# Fitting a nanobody to the helical face of an HPt domain

How can a binder cover an oily patch while accommodating the charges around it? This site on an HPt domain-containing protein from Nitrosopumilus sp. posed that problem. Its helices displayed phenylalanine, isoleucine, leucine and methionine beside a row of glutamates and several lysines, groups that are costly to strip of water without supplying a partner.

Target sequence: MSDEFIKIATEEINEEISELDKLLSTCQNDANIFSSADKFQQHTHKIKGLSPMMGKEELDSFSAILDSLLKKMIGGMTINGIFNDMRDSVSLMKQSMSEPDCDLAEIKSRISKSLNNLK

Starting sequence of the binder, a 125-residue nanobody: EVQLVESGGGLVQPGGSLRLSCAASGFTFVLIYAAWFRQAPGKEREGVSGIFIFRGRAYYADSVKGRFTISSDNAKNTVYLQMNSLRPEDTAVYYCARVYSDDDDDGPSTLYFYWGKGTLVTVSS

In silico complex, binder last:
């Protein structure tokens, strides 16, 4: 791929993460996450779709799990501690874009447990 | 099955304009990127322009910057290439390419690549 293509693809993913960050900055608690879950999901959906183009397999799988959790919240499910989980998630997504060794395993495990408990 | 159909090619004089269209039909996952490639006789296929669908950011090869514009109409599932100030060296078969991502809830995304059959553009006096 050309250097310009890689740059633009990276900017596309970073813009979606930035939108999550902006959305999170308007939230103070779990209830605010619940009320905005559809807006958060719009961005996690796009990050999931874009991640494979850059070979970001960990970001792809993480965003897929988070996207699934957000879909459940849109459906009316509530999760204690989701504000902190979303804050940690967005922070680690940002870190994963600049640090090749960024480990997403712990946050993925937390989100997966929350998702499985809603079943 | 996804099928891509290009249209809008033809014969045009130097300095003229053409608008290529790439329409998709069939079941599709999420479209994330669309592009135009071209292949002149005796040459390798080369990238012309591409567009990231979510935010509309576009890429252009240096040889076409300022003359060509890529755009998308997501409601019509159609991607366009407006070609202005055409030159004889733009003569080629133009191919549409698209990249789709599945919407699998449970795992990593899979990319699916589709190519059209091409449309001929001839720029000659």
């Amino acid at each position: 791929m050309s250097d310009e293509f890689i740059k633009i693809a990276t900017e596309e993913i970073n813009e979606e993460i930035s939108e999550l960050d902006k959305l999170l900055s308007t939230c103070q608690n779990d209830a605010n996450i619940f009320s905005s879950a559809d807006k958060f999901q719009q961005h996690t959906h796009k990050i999931k779709g874009l991640s494979p183009m850059m070979g970001k397999e960990e970001l792809d799988s993480f965003s897929a799990i988070l996207d699934s959790l957000l879909k459940k919240m849109i459906g009316g499910m509530t999760i204690n501690g989701i504000f902190n989980d979303m804050r940690d998630s967005v922070s680690l997504m940002k870190q994963s874009m600049s640090e090749p060794d960024c480990d997403l395993a712990e946050i993925k495990s937390r989100i997966s447990k929350s998702l499985n408990n809603l079943k | 099955e996804v099928q891509l159909v290009e249209s809008g090619g033809g014969l045009v004089q130097p300095g003229g304009s053409l608008r290529l269209s790439c329409a998709a039909s069939g079941f599709t996952f999420v479209l994330i990127y669309a592009a135009w490639f071209r292949q002149a006789p005796g040459k390798e296929r080369e990238g012309v322009s591409g567009i990231f669908i979510f935010r509309g950011r576009a890429y252009y090869a240096d040889s076409v910057k300022g003359r060509f514009t890529i755009s998308s109409d997501n409601a019509k599932n159609t991607v366009y290439l407006q070609m202005n100030s055409l030159r004889p060296e733009d003569t080629a078969v133009y191919y549409c390419a698209r990249v789709y991502s599945d919407d699998d809830d449970d795992g990593p995304s899979t990319l699916y690549f589709y190519w059209g059959k091409g449309t001929l553009v001839t720029v000659s006096s």

All complexes were modelled and all outcomes predicted from them, with nothing measured. Residues are numbered sequentially along each chain, not by an antibody scheme. Every mutation was made in the binder, and each mutant was compared with the baseline, the best design up to that point.

## R57->K

R57, in CDR2, lay against target I8 and formed salt bridges with target E11, E12 and E15. Per the model, R57->K probably lowered affinity for the target. No reliable pose emerged to show why, but keeping the positive charge was evidently not enough.

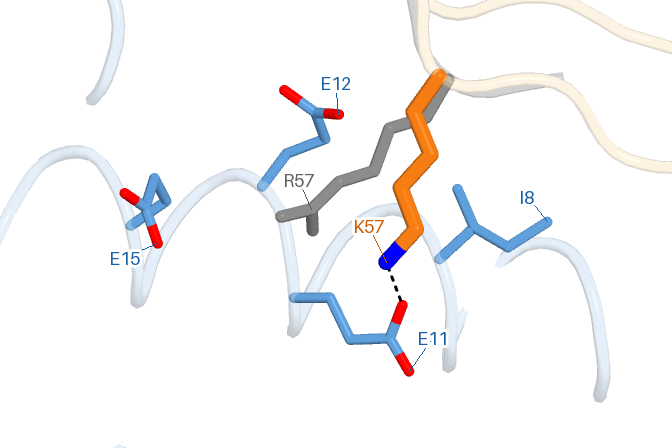
R57->K beside target I8, E11, E12 and E15, with the old side chain gray, the new one orange and target residues blue. In every panel, a dashed line is a polar contact in that particular model; some don't hold up in repeat predictions, and the text doesn't count them.

## F54->I + Y59->K + D104->K

F54 touched target K46 and L50, Y59 touched target E4, and D104 made a backbone hydrogen bond to target K48. Here is what the trio did in the prediction: it lowered affinity. The mutant could not be placed confidently, and no single mutation could be blamed.

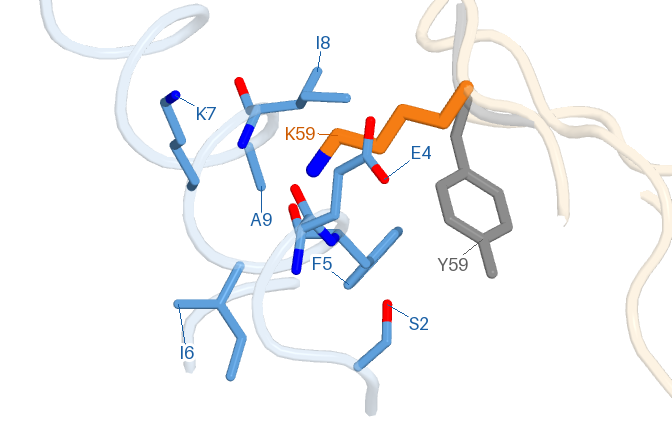
Y59->K, laid onto the baseline pose, near target S2 and E4 through A9.

## R57->T

Threonine replaced the arginine that reached target I8, E11, E12 and E15. Carrying R57->T, the nanobody was predicted to bind about as well as the baseline, which was retained. T57 made a hydrogen bond to target E12. The salt bridges thus seemed dispensable, perhaps because exposed ion pairs barely repay the cost of shedding water.

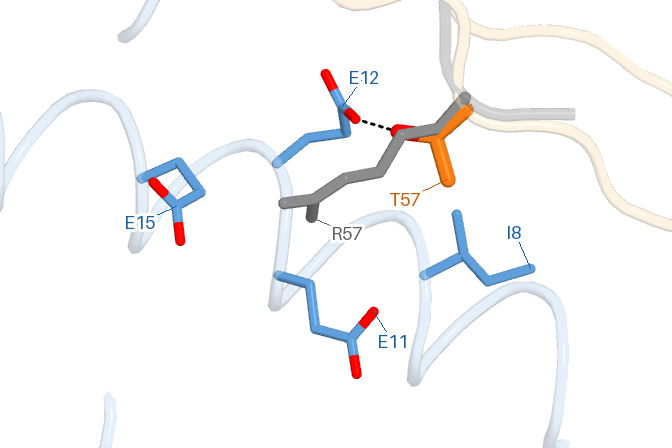
R57->T beside target I8, E11, E12 and E15.

## I32->V + R57->T + S109->G

I32 rested on target G49 and M53, R57 faced the glutamates, and S109 touched target P52 while hydrogen bonding to target K48 and D60. Against the baseline, the combination lowered predicted affinity. Its pose was uncertain. Since R57->T alone was neutral, the cost probably involved the other mutations or their interplay with it.

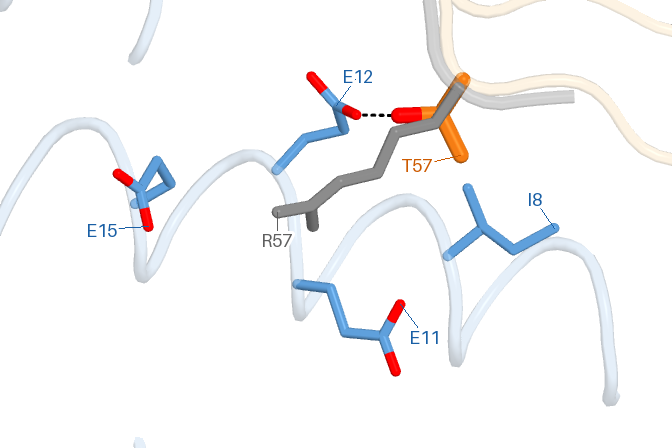
R57->T in the triple mutant, with target I8, E11, E12 and E15.

## R55->V

R55, in CDR2, ran along target E12 and E15 and paired with target E16. Carrying R55->V, the binder was expected to attach less firmly. No dependable structure resulted, but a short, neutral valine presumably could not replace arginine's reach and charge here.

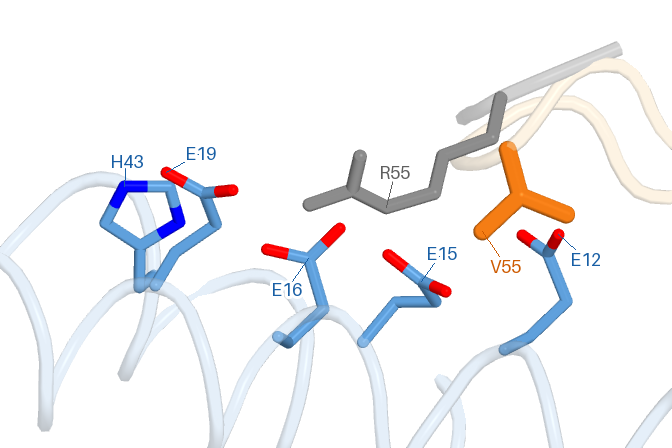
R55->V, laid onto the baseline pose, near target E12, E15, E16, E19 and H43.

## F52->Y + D102->R + P108->L

F52 nestled among target F5, I8, A9, E12, L50 and M53. In CDR3, D102 grazed target K48 and P108 rested on target S61. Per the model, these mutations probably lowered affinity sharply. The new contacts were unresolved. Burying a hydroxyl in mostly nonpolar surroundings may have hurt, as may bringing arginine near a lysine.

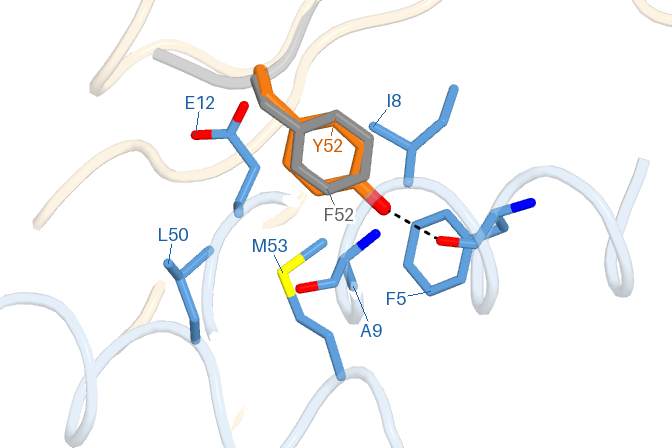
F52->Y among target F5, I8, A9, E12, L50 and M53.

## F54->L + P108->V + S109->D

F54 covered target K46 and L50, P108 met target S61, and S109 hydrogen bonded to target K48 and D60. The computed effect on this binder was a drop in affinity. With no trustworthy pose, repulsion between the new aspartate and target D60 remained only a plausible contributor.

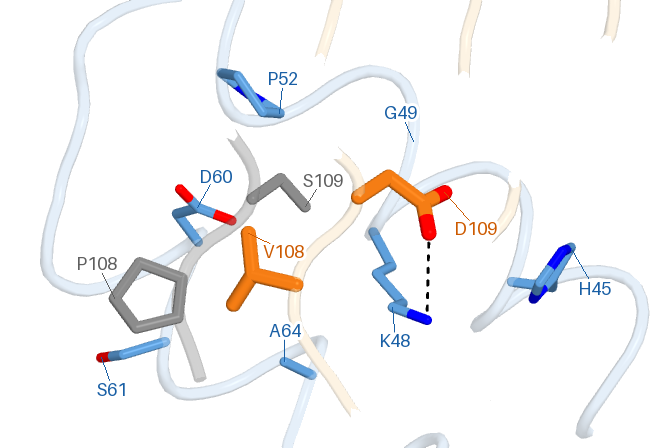
P108->V + S109->D near target K48, P52, D60, S61 and A64.

## Y33->F + D102->W + D104->L

Y33, in CDR1, leaned on target F5 and M53, while D102 brushed target K48 and D104 made a backbone hydrogen bond to it. Carrying these mutations, the nanobody was predicted to be a weaker binder than the baseline. Its placement was unclear, though removing two negative charges near a target lysine may have contributed.

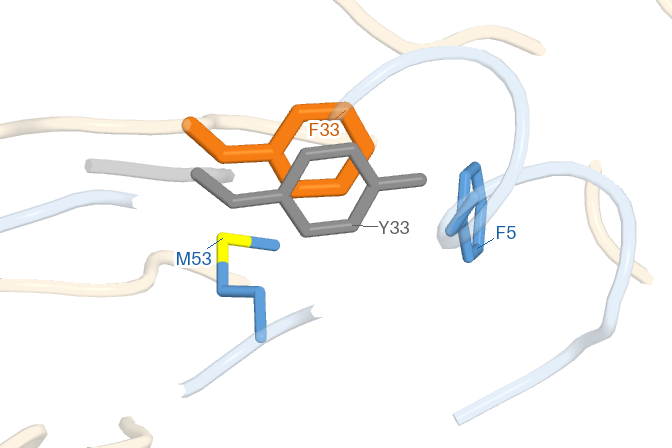
Y33->F beside target F5 and M53.

## F54->A + D103->W + G107->L

F54 contacted target K46 and L50. D103 only skimmed target H45 and K71, as G107 did target K48 and A64. Relative to the baseline, this set lowered modelled affinity. No convincing pose was found, so lost aromatic packing and crowding in CDR3 were both conjectures.

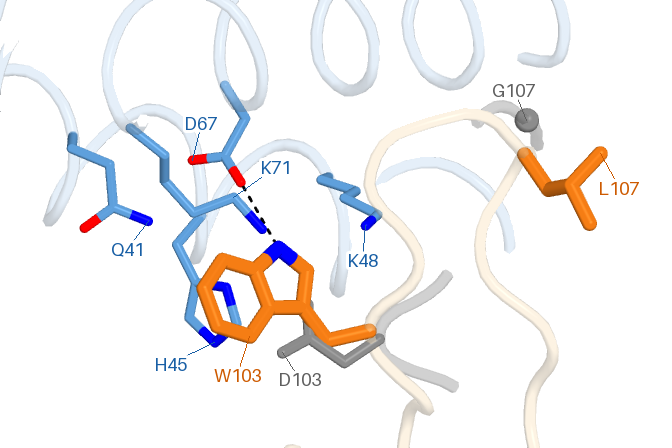
D103->W + G107->L near target Q41, H45, K48, D67 and K71.

## Y33->Q

Glutamine replaced the ring lying against target F5 and M53. Carrying Y33->Q, the binder was expected to attach about as firmly, and the baseline stayed. Q33 reached the same partners, although binder S109 lost touch with target P52. An aromatic ring was apparently optional here.

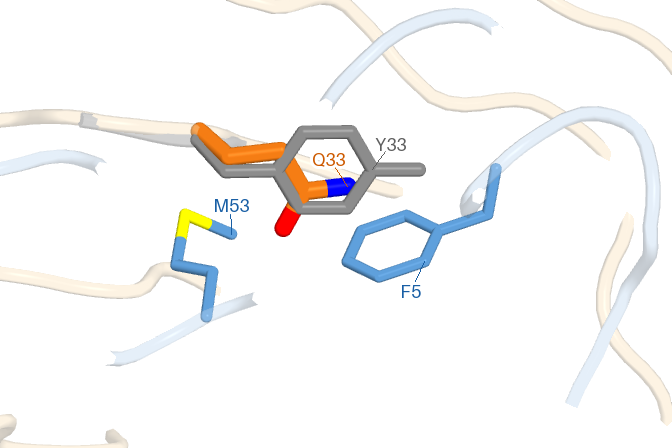
Y33->Q beside target F5 and M53.

## Y33->V + D105->A + P108->I

Y33 touched target F5 and M53, and P108 touched target S61. D105 made a backbone hydrogen bond to target S68 and a salt bridge with target K71. Per the model, the combination probably left affinity about unchanged, and it was not kept.

V33 retained both partners, A105 had no stable contact, and I108 grazed target A64. Binder R57 and S109 lost some contacts, but D103 gained salt bridges with target K48 and K71, suggesting that one aspartate could cover for another.

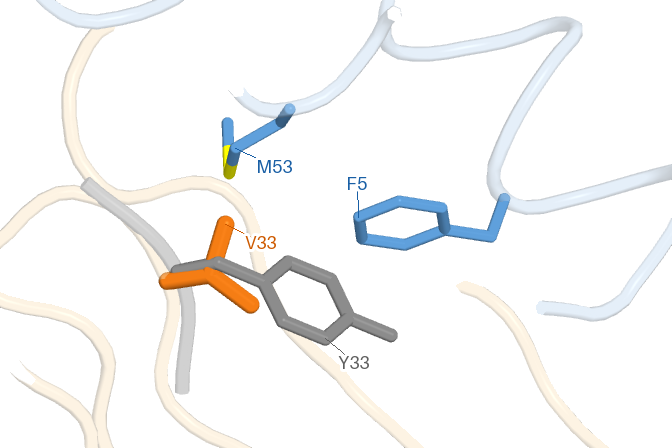
Y33->V beside target F5 and M53.

## Y33->W

Tryptophan took the place of the tyrosine on target F5 and M53. Here is what Y33->W did to this binder: it raised predicted affinity, making this mutant the baseline. W33 kept the same partners, while binder R57 stopped packing against target E12. The partners alone did not explain the gain, but the broader ring may have covered them more fully.

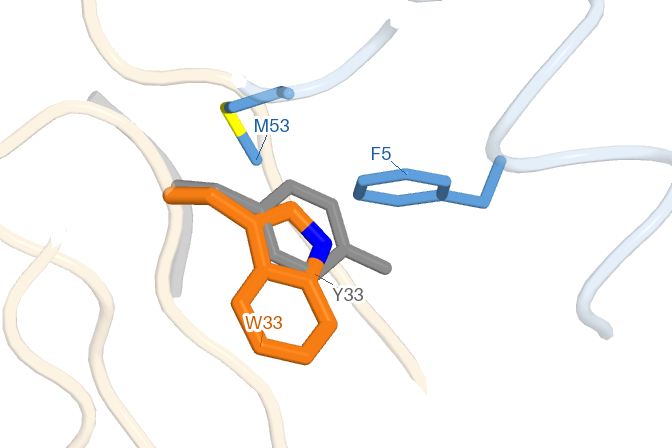
Y33->W beside target F5 and M53.

## Y59->I + S101->F + S109->G

In the new baseline, Y59 touched target M1, E4, F5 and I8, S101 scarcely reached target G49, and S109 hydrogen bonded to target K48 and D60. Carrying all three mutations, the nanobody was predicted to be a stronger binder, and it became the baseline.

I59 kept target M1, E4 and F5, F101 spread across target H45, K48 and G49, and G109 retained the backbone bond to target D60. Binder D103 gained packing on target H45, while binder I32 and F52 lost some packing. The surface covered by F101 was a plausible source of the gain, though no mutant isolated it.

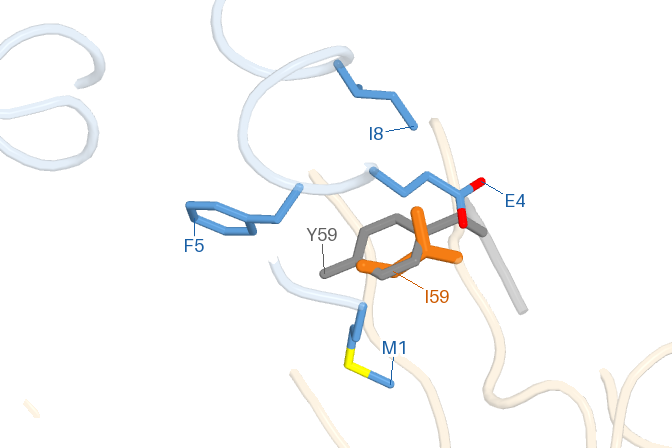
Y59->I beside target M1, E4, F5 and I8.

## F54->Q + R55->H + G109->S

F54 lay on target K46 and L50, R55 paired with target E15 and E16, and G109 made a backbone bond to target D60. Compared with the baseline, these mutations greatly lowered computed affinity. No pose was credible enough to inspect, but the loss echoed earlier mutants that replaced F54 or R55.

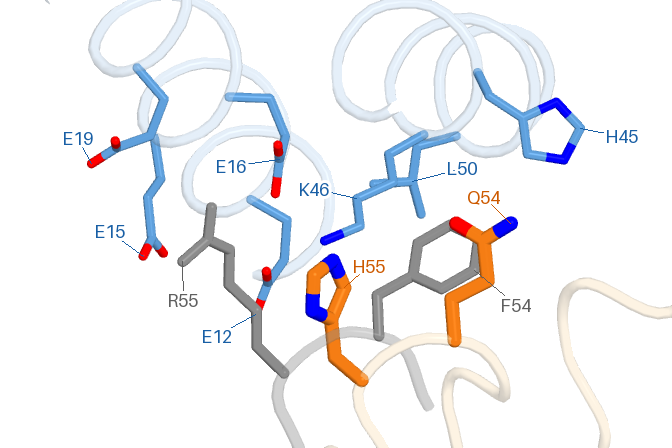
F54->Q + R55->H near target E12, E15, E16, K46 and L50.

## V30->Q + G109->Q + L111->W

V30 touched target H45, G109 bonded to target D60, and L111 sat on target P52 and M53. Carrying these mutations, the binder was expected to attach less firmly.

Yet the old contacts survived. Q109 added packing against target K48, P52 and D60, and W111 added target F5 and a hydrogen bond to the backbone of target G49. The contacts did not explain the loss, a reminder that extra touching can conceal strain or desolvation costs.

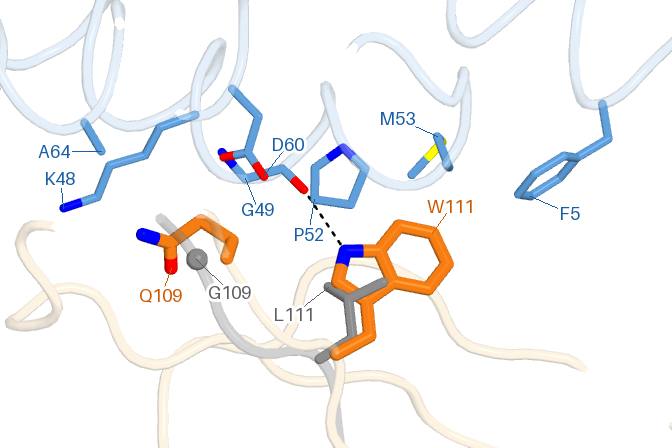
G109->Q + L111->W near target F5, K48, G49, P52, M53 and D60.

## I53->L + D106->M + G109->S

Binder I53 had no persistent target contact, while D106 and G109 made backbone hydrogen bonds to target S68 and D60, respectively. Per the model, the combination probably boosted affinity, and it was kept.

L53 still had no stable partner, M106 settled against target S68 and L115, and S109 added a side-chain hydrogen bond to target D60. Binder I32 and F52 regained their lost packing, and D103 gained a backbone bond to target K48. Methionine's packing and serine's hydroxyl may both have helped, but their effects were not separated.

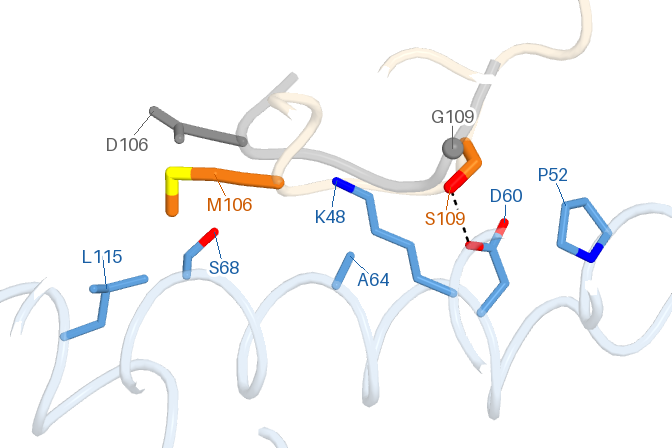
D106->M + G109->S near target K48, P52, D60, A64, S68 and L115.

## The resulting design

The best design carried Y33->W + I53->L + Y59->I + S101->F + D106->M, with position 109 back at serine. It was predicted to bind far better than the start, and its interface was modelled with confidence.

Final sequence: EVQLVESGGGLVQPGGSLRLSCAASGFTFVLIWAAWFRQAPGKEREGVSGIFLFRGRAIYADSVKGRFTISSDNAKNTVYLQMNSLRPEDTAVYYCARVYFDDDDMGPSTLYFYWGKGTLVTVSS

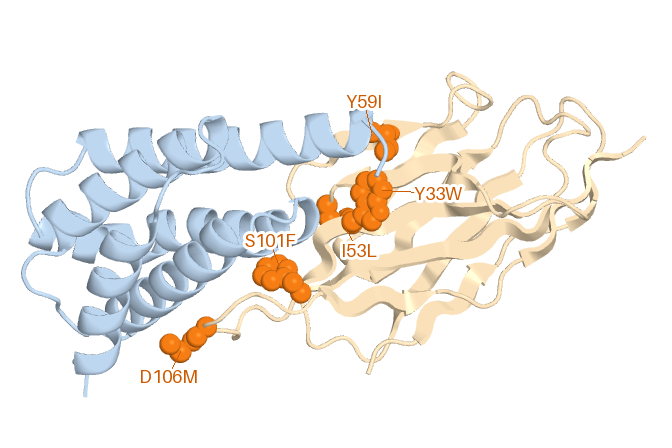
The final complex, with the target pale blue, the binder pale orange and side chains that differ from the start as orange spheres.

## What this target wants from a binder

The predictions favored a nonpolar core: binder W33 on target F5 and M53, F52 on target F5, I8 and A9, and F54 on target K46 and L50, with binder I32 and L111 also covering target M53. Binder I59, F101 and M106 supplied further hydrophobic packing, though each was favored only within a group of mutations.

Around that core, the favored design kept R55 facing target E16, CDR3 aspartates near target K48 and K71, and a small residue at 109 bonding to target D60. Binder position 57 accepted arginine or threonine, but fared worse with lysine.

The predictions argued against valine at 55 and, less certainly because the mutations came in combinations, against replacing F54, adding a hydroxyl at 52, or placing acidic or bulky side chains at 109.